Side-chain variants of a minibinder against a RidA family protein

The site on this RidA family protein posed a problem of mixed chemistry. Its largely helical surface placed small nonpolar residues (A41, A45, A49) among charged ones (E42, K46, D48, K52), with more charge on a neighbouring loop (D30, D31, K34). A binder had to cover the alanines while leaving the charged groups access to water or a polar partner.

Target sequence: MNIQRFDKTARLSRVVVHGNTAYFSGLTADDRGKDTQGQTAEILAKADAYLKTLGVDRNAVLSATIWLRDIGDFDLMNAAWTAWIDAPPARATVEAVLGLPNIRVEIQFTVAIA

Starting 83-residue minibinder: SKLKVTIDKNGFFLIFFTQDKKTAYVPFDGTDDKDPNKTYIYLAELKKKDDGTWKLVELDRYGKNGLEKLDDEPEVDVEELLR

A model of the two together, with the target as the first chain:
């Protein structure tokens, strides 16, 4: 069984690799005083850092699930997303009550690797 | 000339090391001298030299069109990024 786990905590791994695919945990912003656009931009910068540690870039993203605390923030999220994305992945965006009241967006990626 | 980038101590900051511990990627909030009144997100790439010290290899800024390479030779306090 060829499974690699990176950046583990007691309850989850931030990245799990099997075969040619990496699975990310849900990413949220650390600076939760930002609005939805700012939190999205921070998540995308974290994603870039993880992607670089895997030897790939944002064009390797296969899928993204986006949870928004308020679906009315769709355009704010997309402003950061469209400024970031090159090759768009398979994407879903839904509204959810997120884990803390000041978390406005969470994004979970799957990624192709070498 | 060099472009000074200043880390926002009250902002977002993380450090990600490669498995071999020879490369680090550091996304952070900061400002730079070309637009000192606006906070941006930057991504620094650091490499460990043979003498054990760390060198900034690349520093990019997130702009309207995603991650953008800074035109001038950027500099940032490497010791601050590694703390």
């Amino acid at each position: 069984m060829n499974i690699q786990r990176f950046d583990k905590t007691a309850r989850l791994s931030r990245v799990v690799v099997h075969g040619n695919t990496a699975y990310f945990s849900g990413l949220t912003a650390d600076d939760r005083g930002k609005d939805t656009q700012g939190q999205t931009a921070e998540i995308l910068a974290k994603a870039d850092a993880y992607l670089k540690t895997l030897g790939v870039d944002r064009n390797a993203v296969l899928s993204a699930t986006i949870w928004l605390r308020d679906i009315g923030d769709f355009d704010l999220m997309n402003a950061a997303w469209t400024a970031w994305i090159d090759a768009p992945p398979a994407r879903a965006t839904v509204e959810a009550v997120l884990g803390l009241p000041n978390i406005r967006v969470e994004i979970q990626f799957t990624v192709a690797i070498a | 000339s060099k472009l000074k980038v200043t880390i926002d101590k009250n902002g977002f900051f993380l450090i990600f090391f490669t498995q071999d511990k020879k490369t680090a990627y550091v996304p952070f909030d900061g400002t730079d001298d070309k637009d000192p009144n606006k906070t941006y997100i930057y991504l620094a790439e650091l490499k460990k030299k043979d003498d054990g010290t760390w060198k900034l290899v690349e520093l990019d800024r997130y702009g309207k069109n995603g991650l953008e390479k800074l035109d001038d030779e950027p500099e940032v306090d490497v010791e601050e990024l590694l703390r």

All structures and binding outcomes here were computed, with no measurements behind them. Each mutant was compared with the working design, meaning the best design up to that point, and edits were dropped unless noted as carried forward.

1. F12Y added a hydroxyl to a binder loop residue that lay against target E42 and K46. After this edit, the binder was predicted to hold the target about as tightly as the working design did. Y12 touched target D30 instead, and binder P27 replaced binder L14 against target K46. These exchanges may have cancelled out.

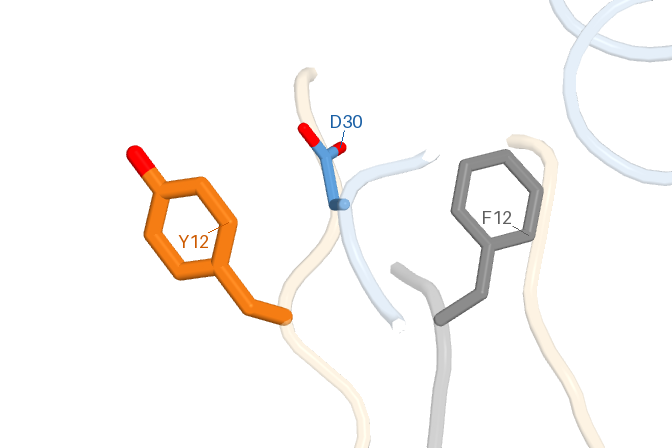
F12Y near target D30, with the old binder laid onto the new pose, the old side chain gray, the new one orange and the target blue. Throughout, dashed lines are the polar contacts of just the one model drawn; the discussion ignores those that don't recur across predictions.

2. D29R reversed a charge on the binder's second strand, where D29 formed a salt bridge with target K34 and sat near the like-charged target D31. With the binder carrying D29R, the complex was expected to be far less stable. No reliable binding pose emerged. Turning attraction to K34 into repulsion probably outweighed any benefit near D31.

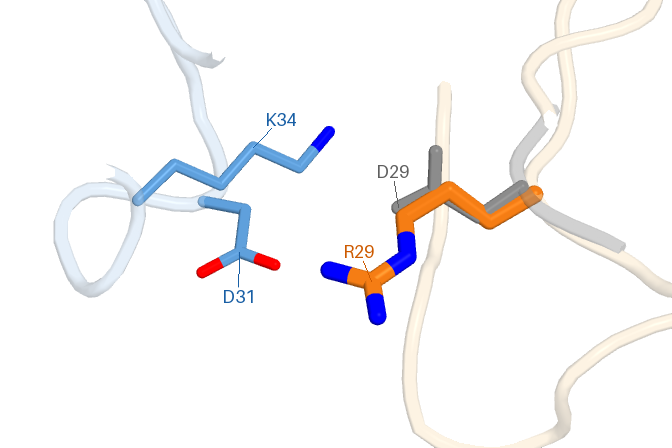
D29R laid onto the earlier pose, with target D31 and K34.

3. I41Y changed a residue on the binder's third strand that rested on target A41 and E42. With this edit built in, the binder was modelled as a much looser partner. Its placement became uncertain, perhaps because the longer, rigid ring could not fit where isoleucine had.

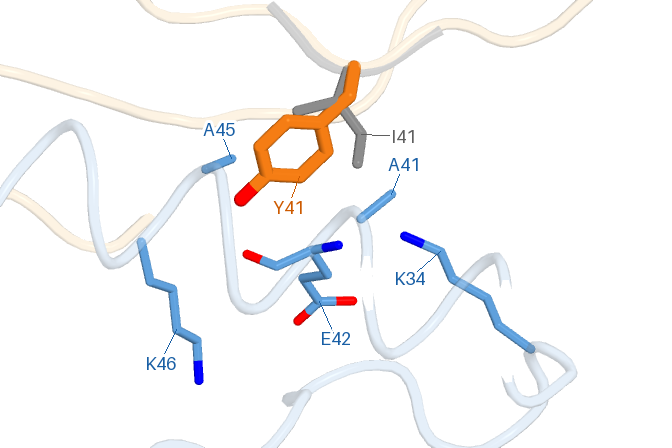
I41Y laid onto the earlier pose, with target A41, E42 and A45.

4. F12N put a small amide in place of the binder loop ring that met target E42 and K46. The mutant was predicted to be a far worse binder than the working design. It settled into no dependable pose. Since tyrosine had been tolerated, the likely cost was the loss of nonpolar bulk.

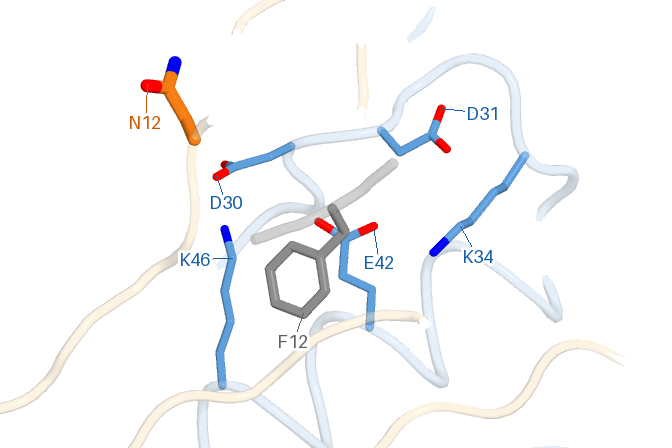
F12N laid onto the earlier pose, with target D30, E42 and K46.

5. G66F added a side chain to a binder loop glycine whose backbone hydrogen-bonded to the backbone of target A83. The edit was expected to leave the binder less able to bind. The new contacts could not be assigned. Glycine permits close approach and unusual backbone angles, and the hydrogen bond may have needed either.

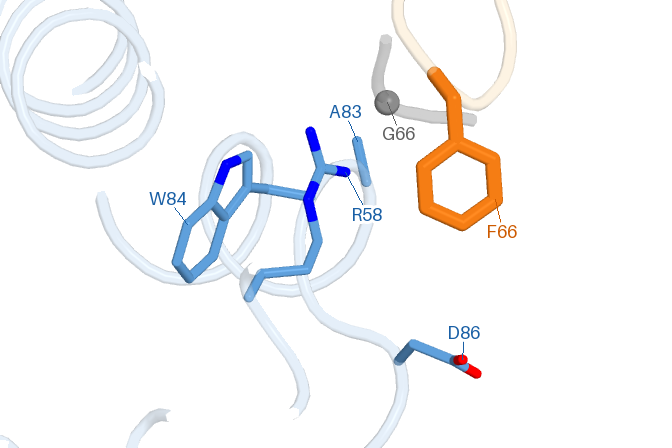
G66F with target R58, A83, W84 and D86.

6. P27V replaced a proline on the binder's second strand that covered target A45 and A49. This edit severely hurt predicted binding. The mutant lacked a well-defined position on the target. Proline's compact ring plausibly matched the low alanine surface and restrained the backbone in a way valine could not.

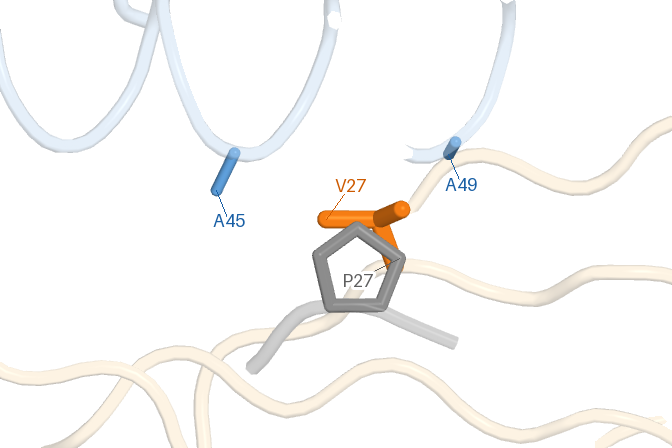
P27V with target A45 and A49.

7. Y62W enlarged a residue on the binder's fourth strand that leaned on target A45 and hydrogen-bonded to target D48. After this edit, the binder was predicted to hold the target far more loosely than the working design did. No trustworthy arrangement was found. Tryptophan probably could not reproduce the hydroxyl's bond to D48, and its size may have added crowding.

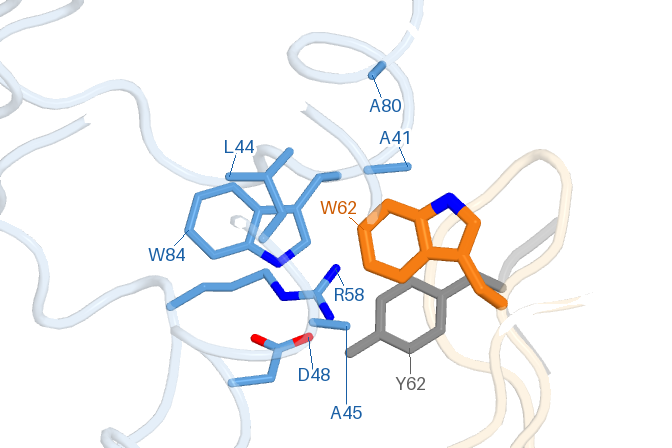
Y62W with target L44, A45, D48 and W84.

8. D8K reversed the charge of a binder loop residue that had no consistent contact with the target. With the binder carrying D8K, the complex was expected to be more stable, and the edit was carried forward. K8 made no consistent contact either, so contacts did not explain the gain. Longer-range electrostatics or a change in loop shape may have contributed.

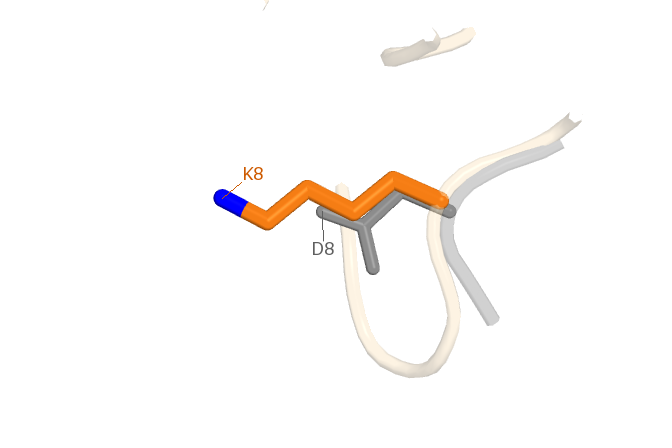
D8K, with no target residue close enough to draw.

9. F17N swapped a ring for an amide at a binder loop position that only grazed target T53. With this edit built in, the binder was modelled as a looser partner. N17 had no lasting target contact, and binder D29 no longer sat near target E42. Easing that repulsion would not explain a loss, so the ring may have helped support its own loop.

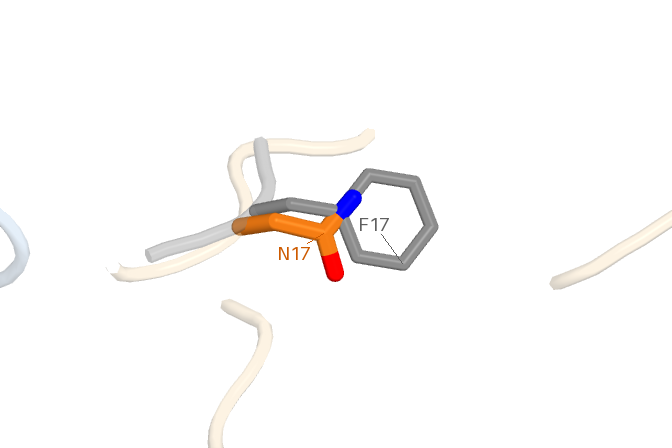
F17N, with no target residue close enough to draw.

10. Y25D placed a short acid on the binder's second strand, where tyrosine had spanned target A49, K52 and T53. The mutant was predicted to be a far worse binder than the working design. Its binding mode was unresolved. Aspartate presumably lost the ring's broad packing, and any attraction to K52 failed to compensate.

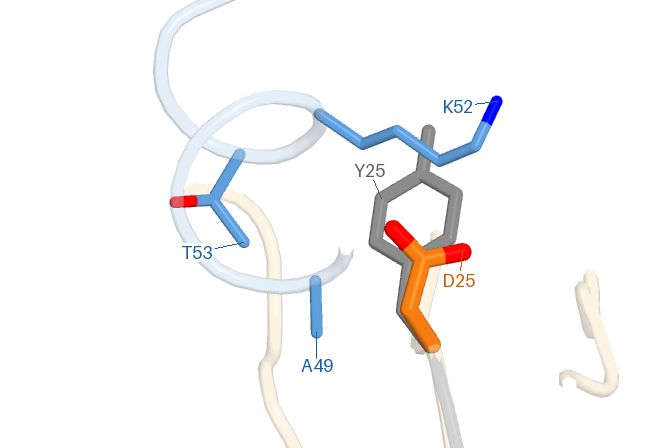
Y25D laid onto the earlier pose, with target A49, K52 and T53.

11. L43A shortened a residue on the binder's third strand that lay against target K52. The edit was expected to leave the binder much less able to bind. The complex could not be modelled with confidence. Lysine's hydrocarbon stem offers a nonpolar surface, which alanine was probably too short to reach.

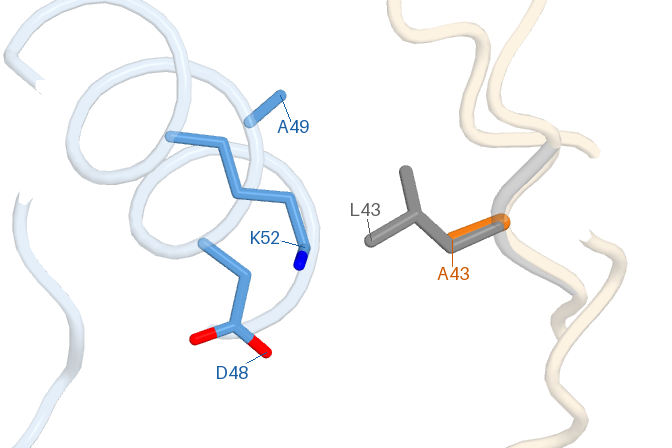
L43A laid onto the earlier pose, with target D48, A49 and K52.

12. N65I put a branched nonpolar residue at a binder loop position that brushed target A83. This edit badly hurt predicted binding. No clear pose remained, and so light a contact did not explain so large a loss. Isoleucine may have distorted the backbone beside binder G66 and its hydrogen bond.

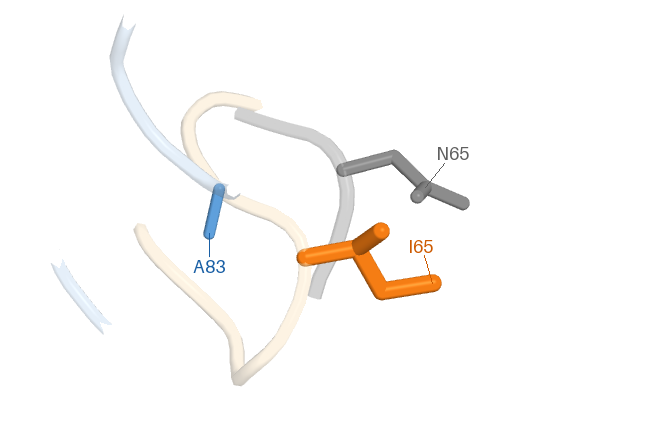
N65I laid onto the earlier pose, with target A83.

13. F16A removed a binder loop ring that, in the working design, touched target K46, A49 and Y50. After this edit, the binder was predicted to hold the target more tightly, and F16A was carried forward alongside D8K. A16 still met target A49 and Y50, while binder L14 gained contact with Y50. The smaller residue apparently let the loop sit better against the helix.

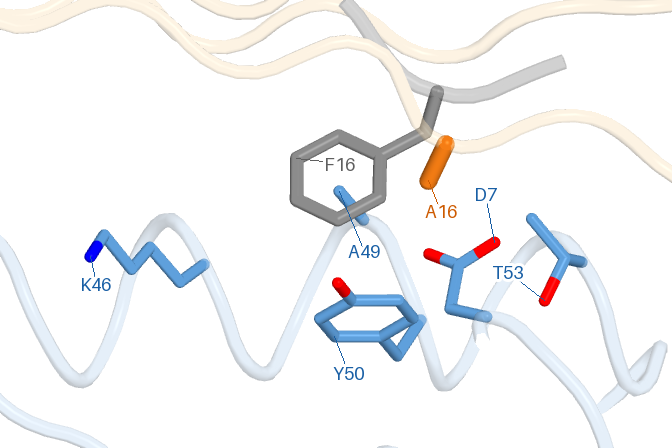
F16A with target K46, A49 and Y50.

14. F12I made an aliphatic residue of the binder loop ring that by then contacted target D30, E42 and K46. With the binder carrying F12I, the complex was expected to be more stable, and the edit was carried forward. I12 only skimmed target D30, but binder F13 now lay across target E42, A45 and K46. Isoleucine may have kept the nonpolar bulk that asparagine lacked while making room for its neighbour.

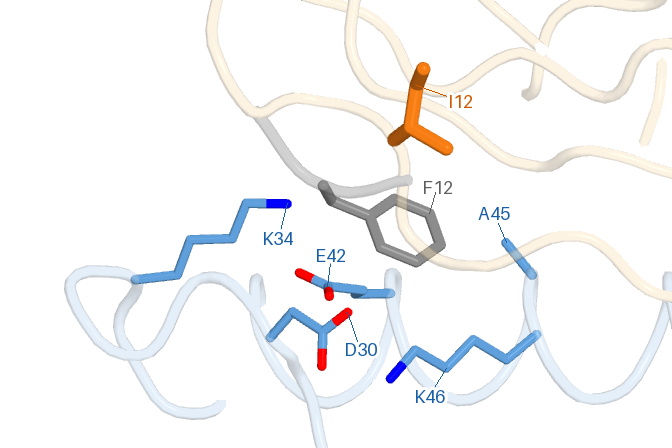
F12I with target D30, E42, A45 and K46.

15. A16Y put a phenol ring where the binder's loop alanine met target A49 and Y50. With this edit built in, the binder was modelled as a much looser partner. Y16 kept those contacts and reached target K46, and binder I41 gained target E42. However, binder F13 lost target A45 and binder L14 lost target Y50. As with phenylalanine, a ring here seemed to pack at its neighbours' expense.

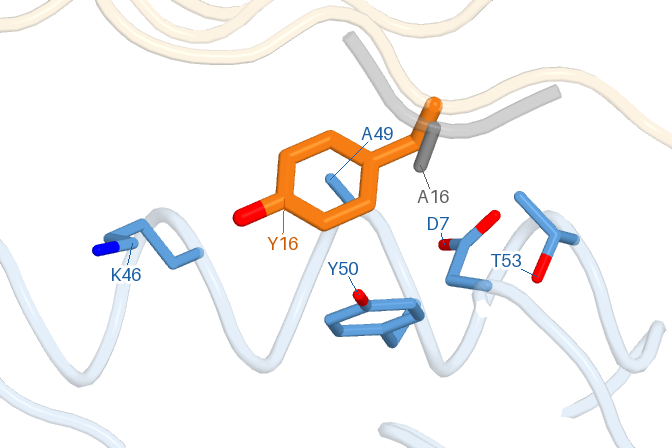
A16Y with target K46, A49 and Y50.

16. F13K introduced a positive charge where the binder's loop ring covered target E42, A45 and K46. The mutant was predicted to be about as good a binder as the working design, which stayed unchanged. K13 lost target A45 and sat near the like-charged target K34, but lay along E42 and K46 and formed a salt bridge with E42. Binder P27 and I41 gained contacts with target K46 and E42, respectively. The gains and losses probably balanced.

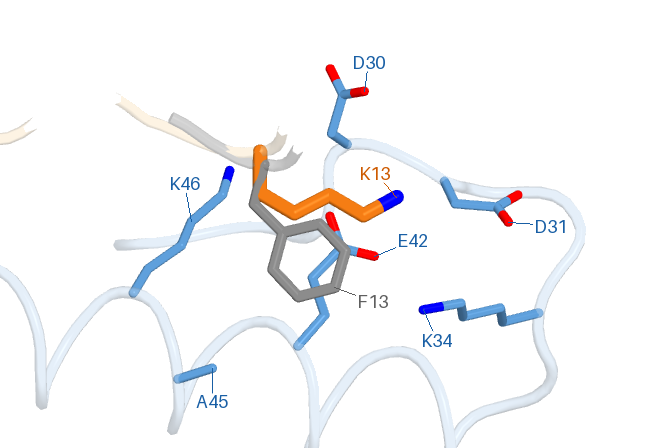
F13K with target K34, E42, A45 and K46.

The best design overall was D8K+F12I+F16A, which had a confidently modelled interface and was predicted to bind far better than the start.

Final sequence: SKLKVTIKKNGIFLIAFTQDKKTAYVPFDGTDDKDPNKTYIYLAELKKKDDGTWKLVELDRYGKNGLEKLDDEPEVDVEELLR

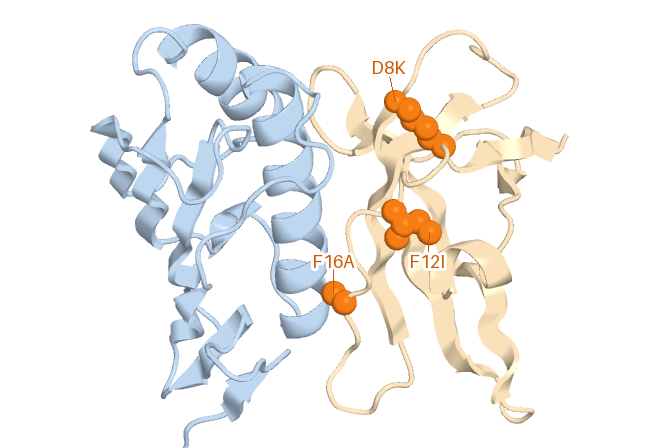
The final complex, with the target pale blue, the binder pale orange and side chains that differ from the start as orange spheres.

The predictions favored a binder whose strands fitted closely over the target's alanine-rich helix. This called for a compact P27 over target A45 and A49, an aliphatic I41 on target A41, and a broad Y25 and long nonpolar L43 against target A49 and K52. Polar anchors came from binder Y62 bonding to target D48, an acidic D29 paired with target K34, and the binder's N65 and G66 loop, which began beside target A83. Only one substitution was tried at each of these positions, so others might be tolerated.

In the binder loop facing target E42 to Y50, the predictions favored a small residue at 16 and a nonpolar one at 12, preferably isoleucine, leaving F13 and L14 room to meet the helix. Position 13 accepted phenylalanine or lysine. Lysine at 8 and phenylalanine at 17 were preferred despite little or no direct contact. The changes to avoid were rings at binder positions 16, 41 and 66, tryptophan at 62, beta-branched residues at 27 and 65, a positive charge at 29, and loss of nonpolar bulk at 12, 17, 25 or 43.